# Fitting a nanobody to a hydrophobic patch with a charged rim

This site on CEMIP (UniProt Q8WUJ3) mixes exposed aromatic and aliphatic side chains with charged ones. A binder must cover the oily surface without leaving nearby charges stripped of water and partners. Every structure here is predicted, and every outcome is computed from the modelled interface rather than measured.

Target: NDFAYIEVDGKKYPSSEDGIQVVVIDGNQGRVVSHTSFRNSILQGIPWQLFNYVATIPDNSIVLMASKGRYVSRGPWTRVLEKLGADRGLKLKEQMAFVGFKGSFRPIWVTLDTEDHKAKIFQVVPIPVVKKKKL

Starting nanobody: QVQLVESGGGLVQPGGSLRLSCAASGFTFSDYDMTWVRQAPGKGPEWIAYIYDSGDTMEDDSTKGRFTISRDNAKNTLYLQMTSLKPEDTALYYCARGFSEWSPFDHRGPGTQVTVSS

Predicted structure:
Amino acid sequence: NDFAYIEVDGKKYPSSEDGIQVVVIDGNQGRVVSHTSFRNSILQGIPWQLFNYVATIPDNSIVLMASKGRYVSRGPWTRVLEKLGADRGLKLKEQMAFVGFKGSFRPIWVTLDTEDHKAKIFQVVPIPVVKKKKL
Amino acid sequence: QVQLVESGGGLVQPGGSLRLSCAASGFTFSDYDMTWVRQAPGKGPEWIAYIYDSGDTMEDDSTKGRFTISRDNAKNTLYLQMTSLKPEDTALYYCARGFSEWSPFDHRGPGTQVTVSS
């Protein structure tokens, strides 16, 4: 199945464009506050739109990311994964799914799954909101 | 005001070496990741290398081993050491700011031309 989406508390956030989709959840209330996609043309070169977007995410936010189709799996854009809790020097495969956090510490639930066929994360974050993400 | 000014380009023979410099002013250089990008005529921009505020680096595979990015925070200067230059490296090379949590990231310099030709 060639679907790519992010699901939070039963609600799906599909993407129509190849690239990376991003969902931001307020970590205090557990509510989705934005859903944005970054097509491959933005991820190439210097991805100022993505960098600025991530820089403006408030602290204490849960940040979900998922690949759609063929996406740019290398380059400077991957720096934002590190700012959201991913390990440095990570190597992305043809699919990725990520649960990250914008803040001063790294929660134990920060998770990256990257695979050639299918990347998938299901996660419950310890606030009053149950969070679910599928590819 | 934020300024980035590249220098060190020029004409070089295949197999030669060049060192590019990028002088930065108008911002706290040490707070920013920095990057080098090139653009050949008729092509889109091509990322070359990225350097973290910590000094760690990330390099594109196509130039890995030949190009080295570095920075000197005391001099507010970013460097690109290029070796084993090939004609396909001919392009306008420019520096730009990378990720930072402090301000928008859409500033780059005007570039310095590198031409590799016999």

Numbering is sequential along each chain, not an antibody scheme. Each candidate edits the running best, initially the starting nanobody. Edited residues are the binder's, and the residues they touch are the target's.

## The charged rim and the CDR loops

What follows from D33E and M58S, when D33 in CDR1 forms a salt bridge with R79 and M58 in CDR2 grazes G75, P76 and T78? The pair is expected to reduce affinity greatly and is dropped. No reliable binding pose emerges. The bridge may need the shorter acid, but neither edit is isolated.

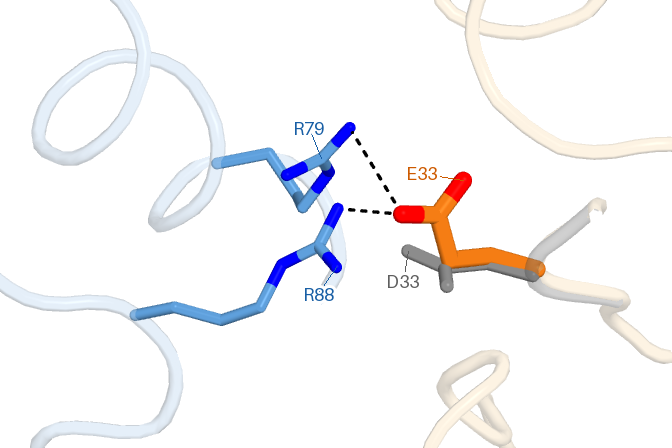
D33E is overlaid near target R79 and R88, with the old side chain gray, the new one orange and target residues blue. Throughout, dashed lines are the polar contacts of just the one model drawn; only those that persist from model to model count as bonds in the text.

How do Y50V, E59K, F99L and S100M fare? Y50 lies against P76 and R79, E59 has a backbone hydrogen bond with R74, F99 nestles among F51, V54, R79, V80 and K83, and S100 lacks a steady partner. A large loss of affinity is predicted. The pose is uncertain, though shrinking two aromatic side chains plausibly removes important packing.

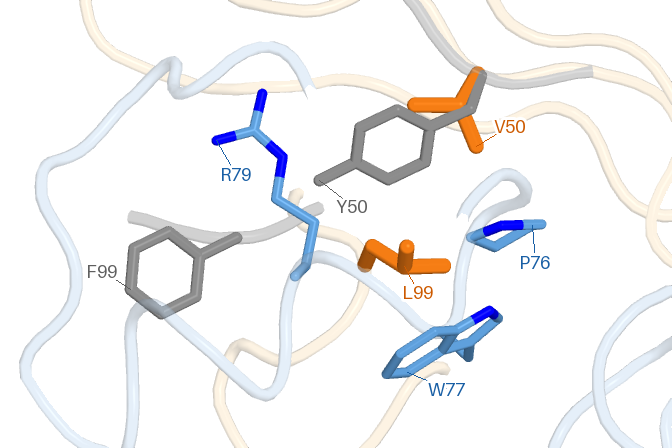
F99L and Y50V are overlaid near target P76, W77 and R79.

What about E59R, at that R74 contact, with CDR3 edits S100P, at the unengaged serine, and H107Y, where histidine brushes W48? This candidate is expected to reduce affinity. Without a dependable pose, contacts cannot explain why.

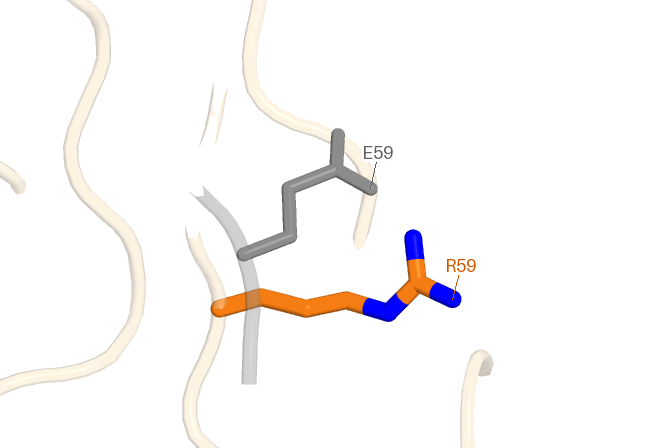
E59R appears with no target residue close enough to draw.

And if E59R comes with H107S and F105W, replacing a ring that rests on W48, F51, N52 and A55? Predicted affinity falls sharply, so the starting nanobody remains the running best. Tryptophan might be too bulky here, but the pose is too doubtful to tell.

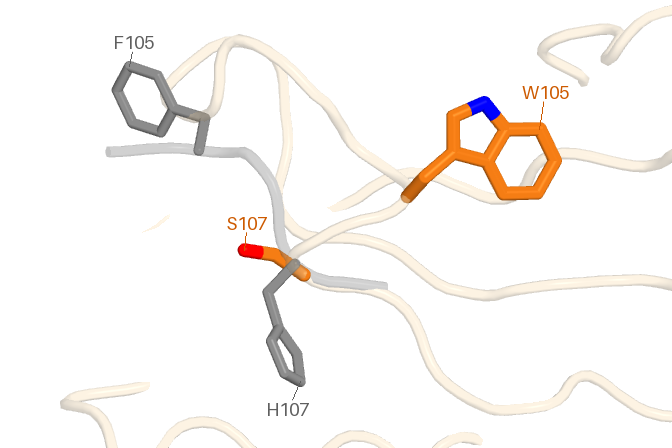
F105W and H107S are overlaid, with no target residue in drawing range.

What happens when E59R joins S103D, P104A and H107I, where S103 has no stable contact, P104 skims N52 and H107 skims W48? These edits are expected to enhance affinity, and all enter the running best. A104 packs against F51 and N52, while binder R97 gains a backbone hydrogen bond with W48. R59 and I107 touch the target only lightly, and D103 stays free. Removing proline may let CDR3 settle closer, though no edit can be credited alone.

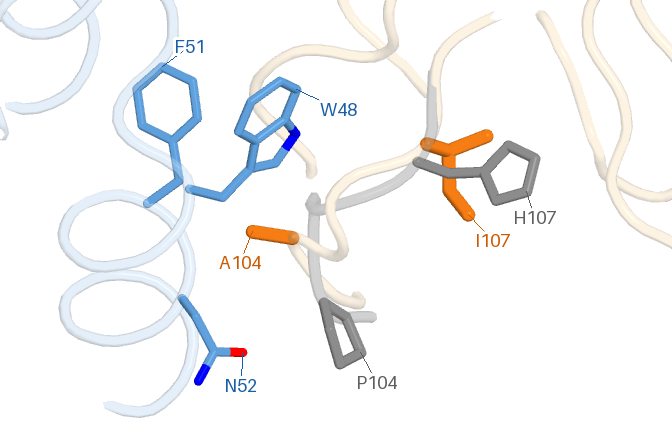
P104A and H107I are shown with target W48, F51 and N52.

## The helical faces around target W48, F51 and R79

What comes of T35L, F99W and F105H, given that T35 contacts I46, F99 occupies the pocket between F51 and R79, and F105 now has a backbone hydrogen bond with W48? Predicted affinity hardly moves, and the edits are not kept. W99 reaches A55 but loses V80, L35 merely grazes P76, and H105 loses the hydrogen bond. Gains and losses may cancel.

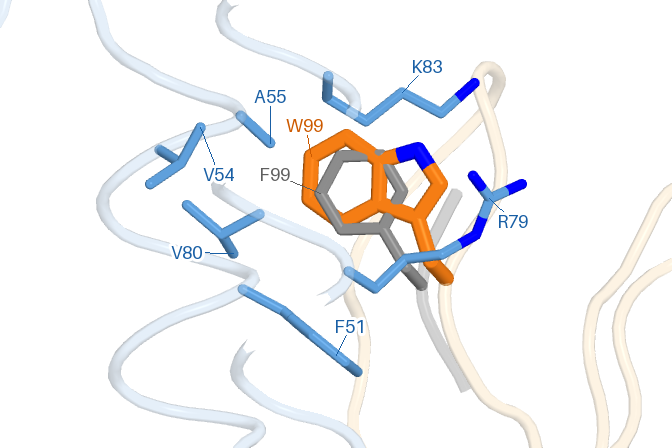
F99W is shown with target F51, V54, A55, R79, V80 and K83.

Suppose F99W and F105H come instead with W102K, at a position without steady contact? Again affinity is expected to stay level, leaving the running best unchanged. W99 adds A55 to the full pocket, H105 keeps the backbone bond, and K102 is free. Losing binder Y50's contact with F51 and binder D53's salt bridge to R79 may offset the added packing.

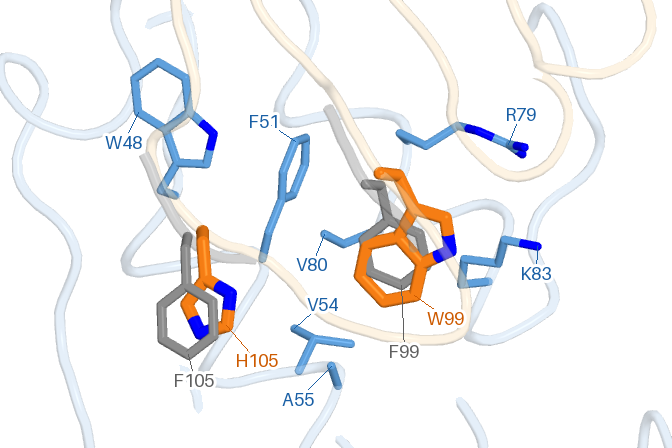
F99W and F105H are shown with target residues including W48, F51, A55 and R79.

How do D103S, A104L and I107Y compare, when D103 is unengaged, A104 sits against F51 and N52, and I107 brushes W48? They are expected to reduce affinity and are discarded. L104 retains only N52, and neither S103 nor Y107 finds a steady partner. Branched leucine may fit this surface poorly.

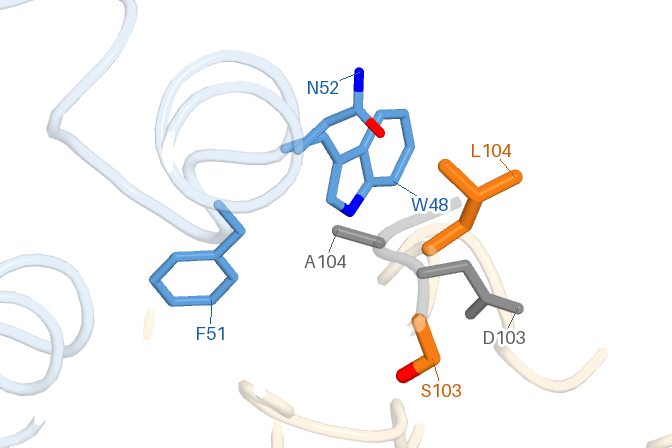
A104L and D103S are shown with target W48, F51 and N52.

What do Y52F, F105V and D106W do? Y52 in CDR2 contacts R79, E82 and R88 and hydrogen-bonds to E82, while F105 and D106 engage W48. Modelled affinity drops, and the running best stands. Lacking a hydroxyl, F52 loses the E82 bond. V105 and W106 let go of W48, and binder D56 loses its salt bridge to R88. Any of these losses could contribute.

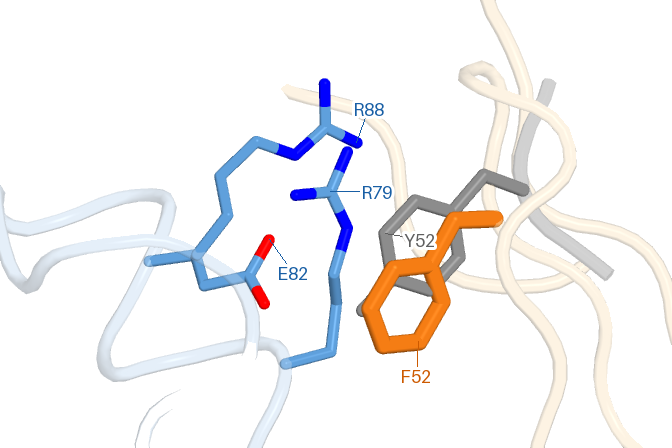
Y52F is shown with target R79, E82 and R88.

What does F105H do alone, at the backbone bond with W48? It is expected to reduce affinity and is set aside. H105 only skims W48, and binder D53's bridge to R79 disappears. Phenylalanine may help position this version of the loop, and the edits that earlier accompanied F105H apparently compensate for its loss.

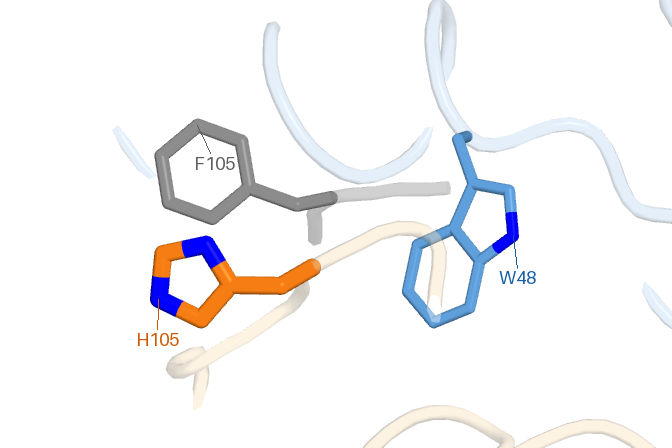
F105H is shown with target W48.

What results from F99W, W102K, D103S and A104Y, which replace the pocket phenylalanine, two unengaged residues and the alanine against F51 and N52? Predicted affinity rises, making this the running best. W99 adds A55, K102 and S103 lightly touch the helix around N52, and Y104 packs against W48 with a backbone hydrogen bond to N52. Binder F105 loses its W48 bond, suggesting that Y104 takes over as the anchor there, although the gain belongs to the whole set.

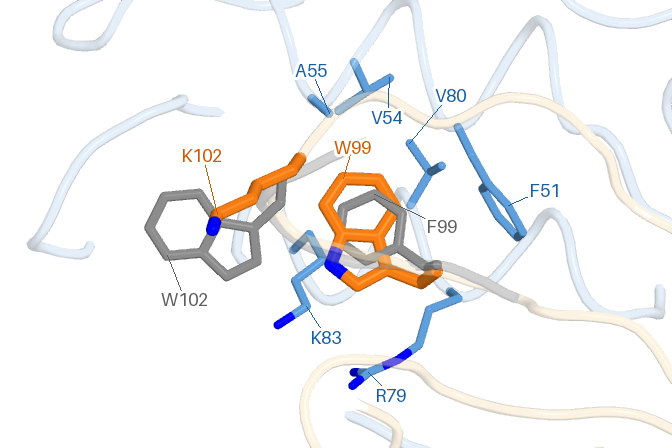
F99W and W102K are shown with target F51, V54, A55, R79, V80 and K83.

Where do Y52I, M58R and W99M lead, with Y52 bonded to E82, M58 against G75 and P76, and W99 filling the pocket? This candidate is expected to reduce affinity greatly and is dropped. R58 forms a salt bridge with E82, but I52 keeps only R79, M99 misses V54 and A55, and binder D56 loses R88. The new charge pair seemingly cannot replace what the rings provide.

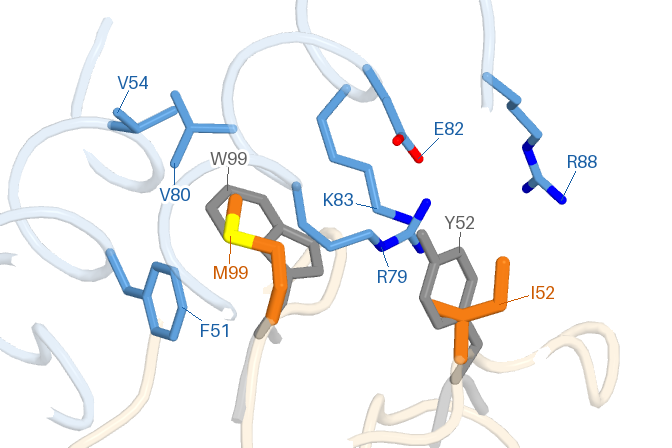
W99M and Y52I are shown with target residues including F51, R79, E82 and R88.

## Around target I46, P76 and the interface edge

What is the effect of T35L alone, where threonine rests on I46? Computed affinity declines, so the running best is retained. L35 shifts to P76 and binder W47 gains contact with Q44, but binder W99 loses V54 and V80. In this setting, leucine may nudge the binder away from its pocket fit.

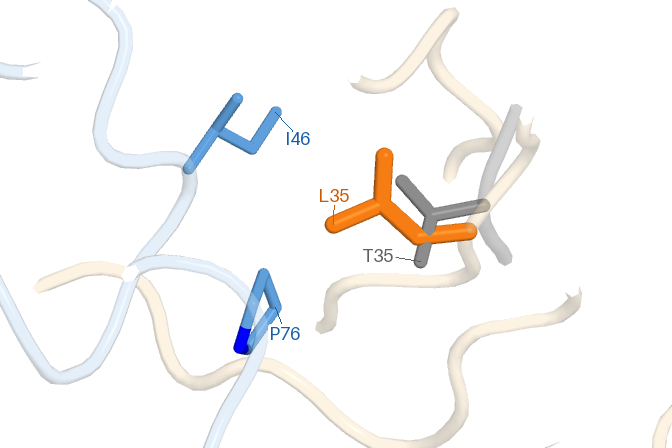
T35L is shown with target I46 and P76.

What if T35L, at the same I46 contact, accompanies Y32H and F105H, both at positions now without steady partners? The combination is expected to enhance affinity and becomes the running best. L35 again meets P76, while binder Y50 gains F51 and binder A96 gains I46. Neither histidine engages the target, so their joint benefit over T35L alone is probably indirect, perhaps through loop shape.

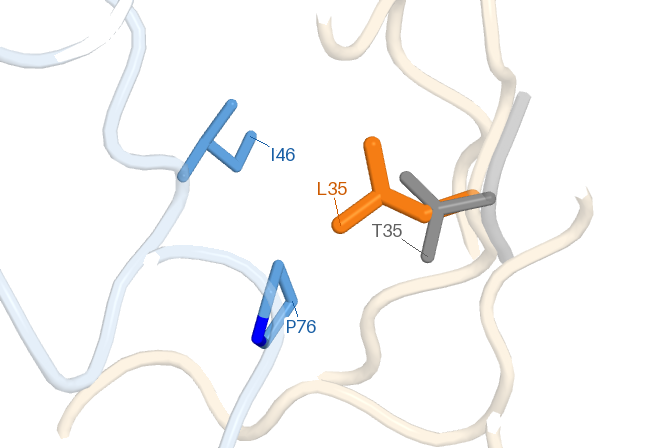
T35L is shown in this candidate with target I46 and P76.

How does I107Y fare, now that I107 has no lasting contact? Affinity is expected to be essentially unchanged, and the edit is not kept. Y107 also stays clear of the target, which probably explains the indifference. Binder D60 gains a salt bridge to R74 as binder Y50 loses F51.

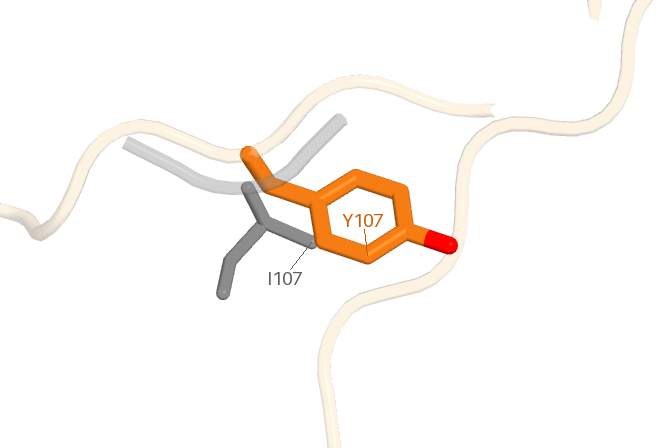
I107Y appears with no target residue close enough to draw.

## The whole interface

The overall best carries Y32H, T35L, E59R, F99W, W102K, P104Y, F105H and H107I. Its predicted affinity is far better than the starting nanobody's, with moderate confidence in the modelled interface.

Final nanobody: QVQLVESGGGLVQPGGSLRLSCAASGFTFSDHDMLWVRQAPGKGPEWIAYIYDSGDTMRDDSTKGRFTISRDNAKNTLYLQMTSLKPEDTALYYCARGWSEKSYHDIRGPGTQVTVSS

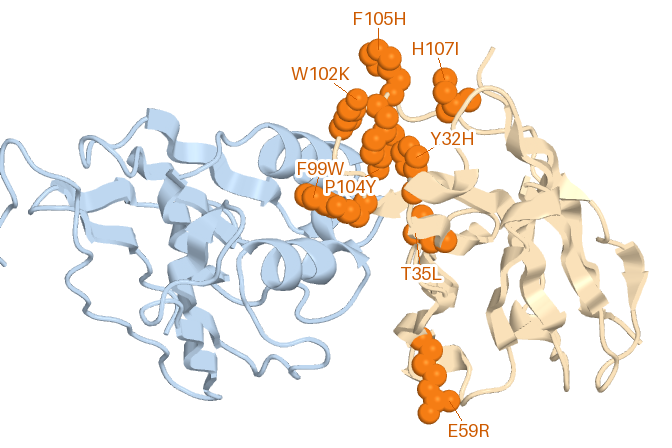
The final complex shows the target in pale blue and the binder in pale orange, with side chains that differ from the start as orange spheres.

The predictions favor an aromatic core on the binder: W99 in the pocket, Y104 against target W48, Y50 and W47 over target P76, and Y52 bonded to target E82. Aliphatic V37 and A96 cover target I46. Around this core they favor acids, with binder D33, D56, D61 and E101 pairing with target R79, R88, R74 and K83, respectively.

They disfavor candidates that shrink the rings at binder positions 50, 52 or 99, or alter D33, although that evidence comes from combined edits. L35 and H105 are best not introduced in isolation: each is expected to reduce affinity when tried alone, yet both belong to the best combination.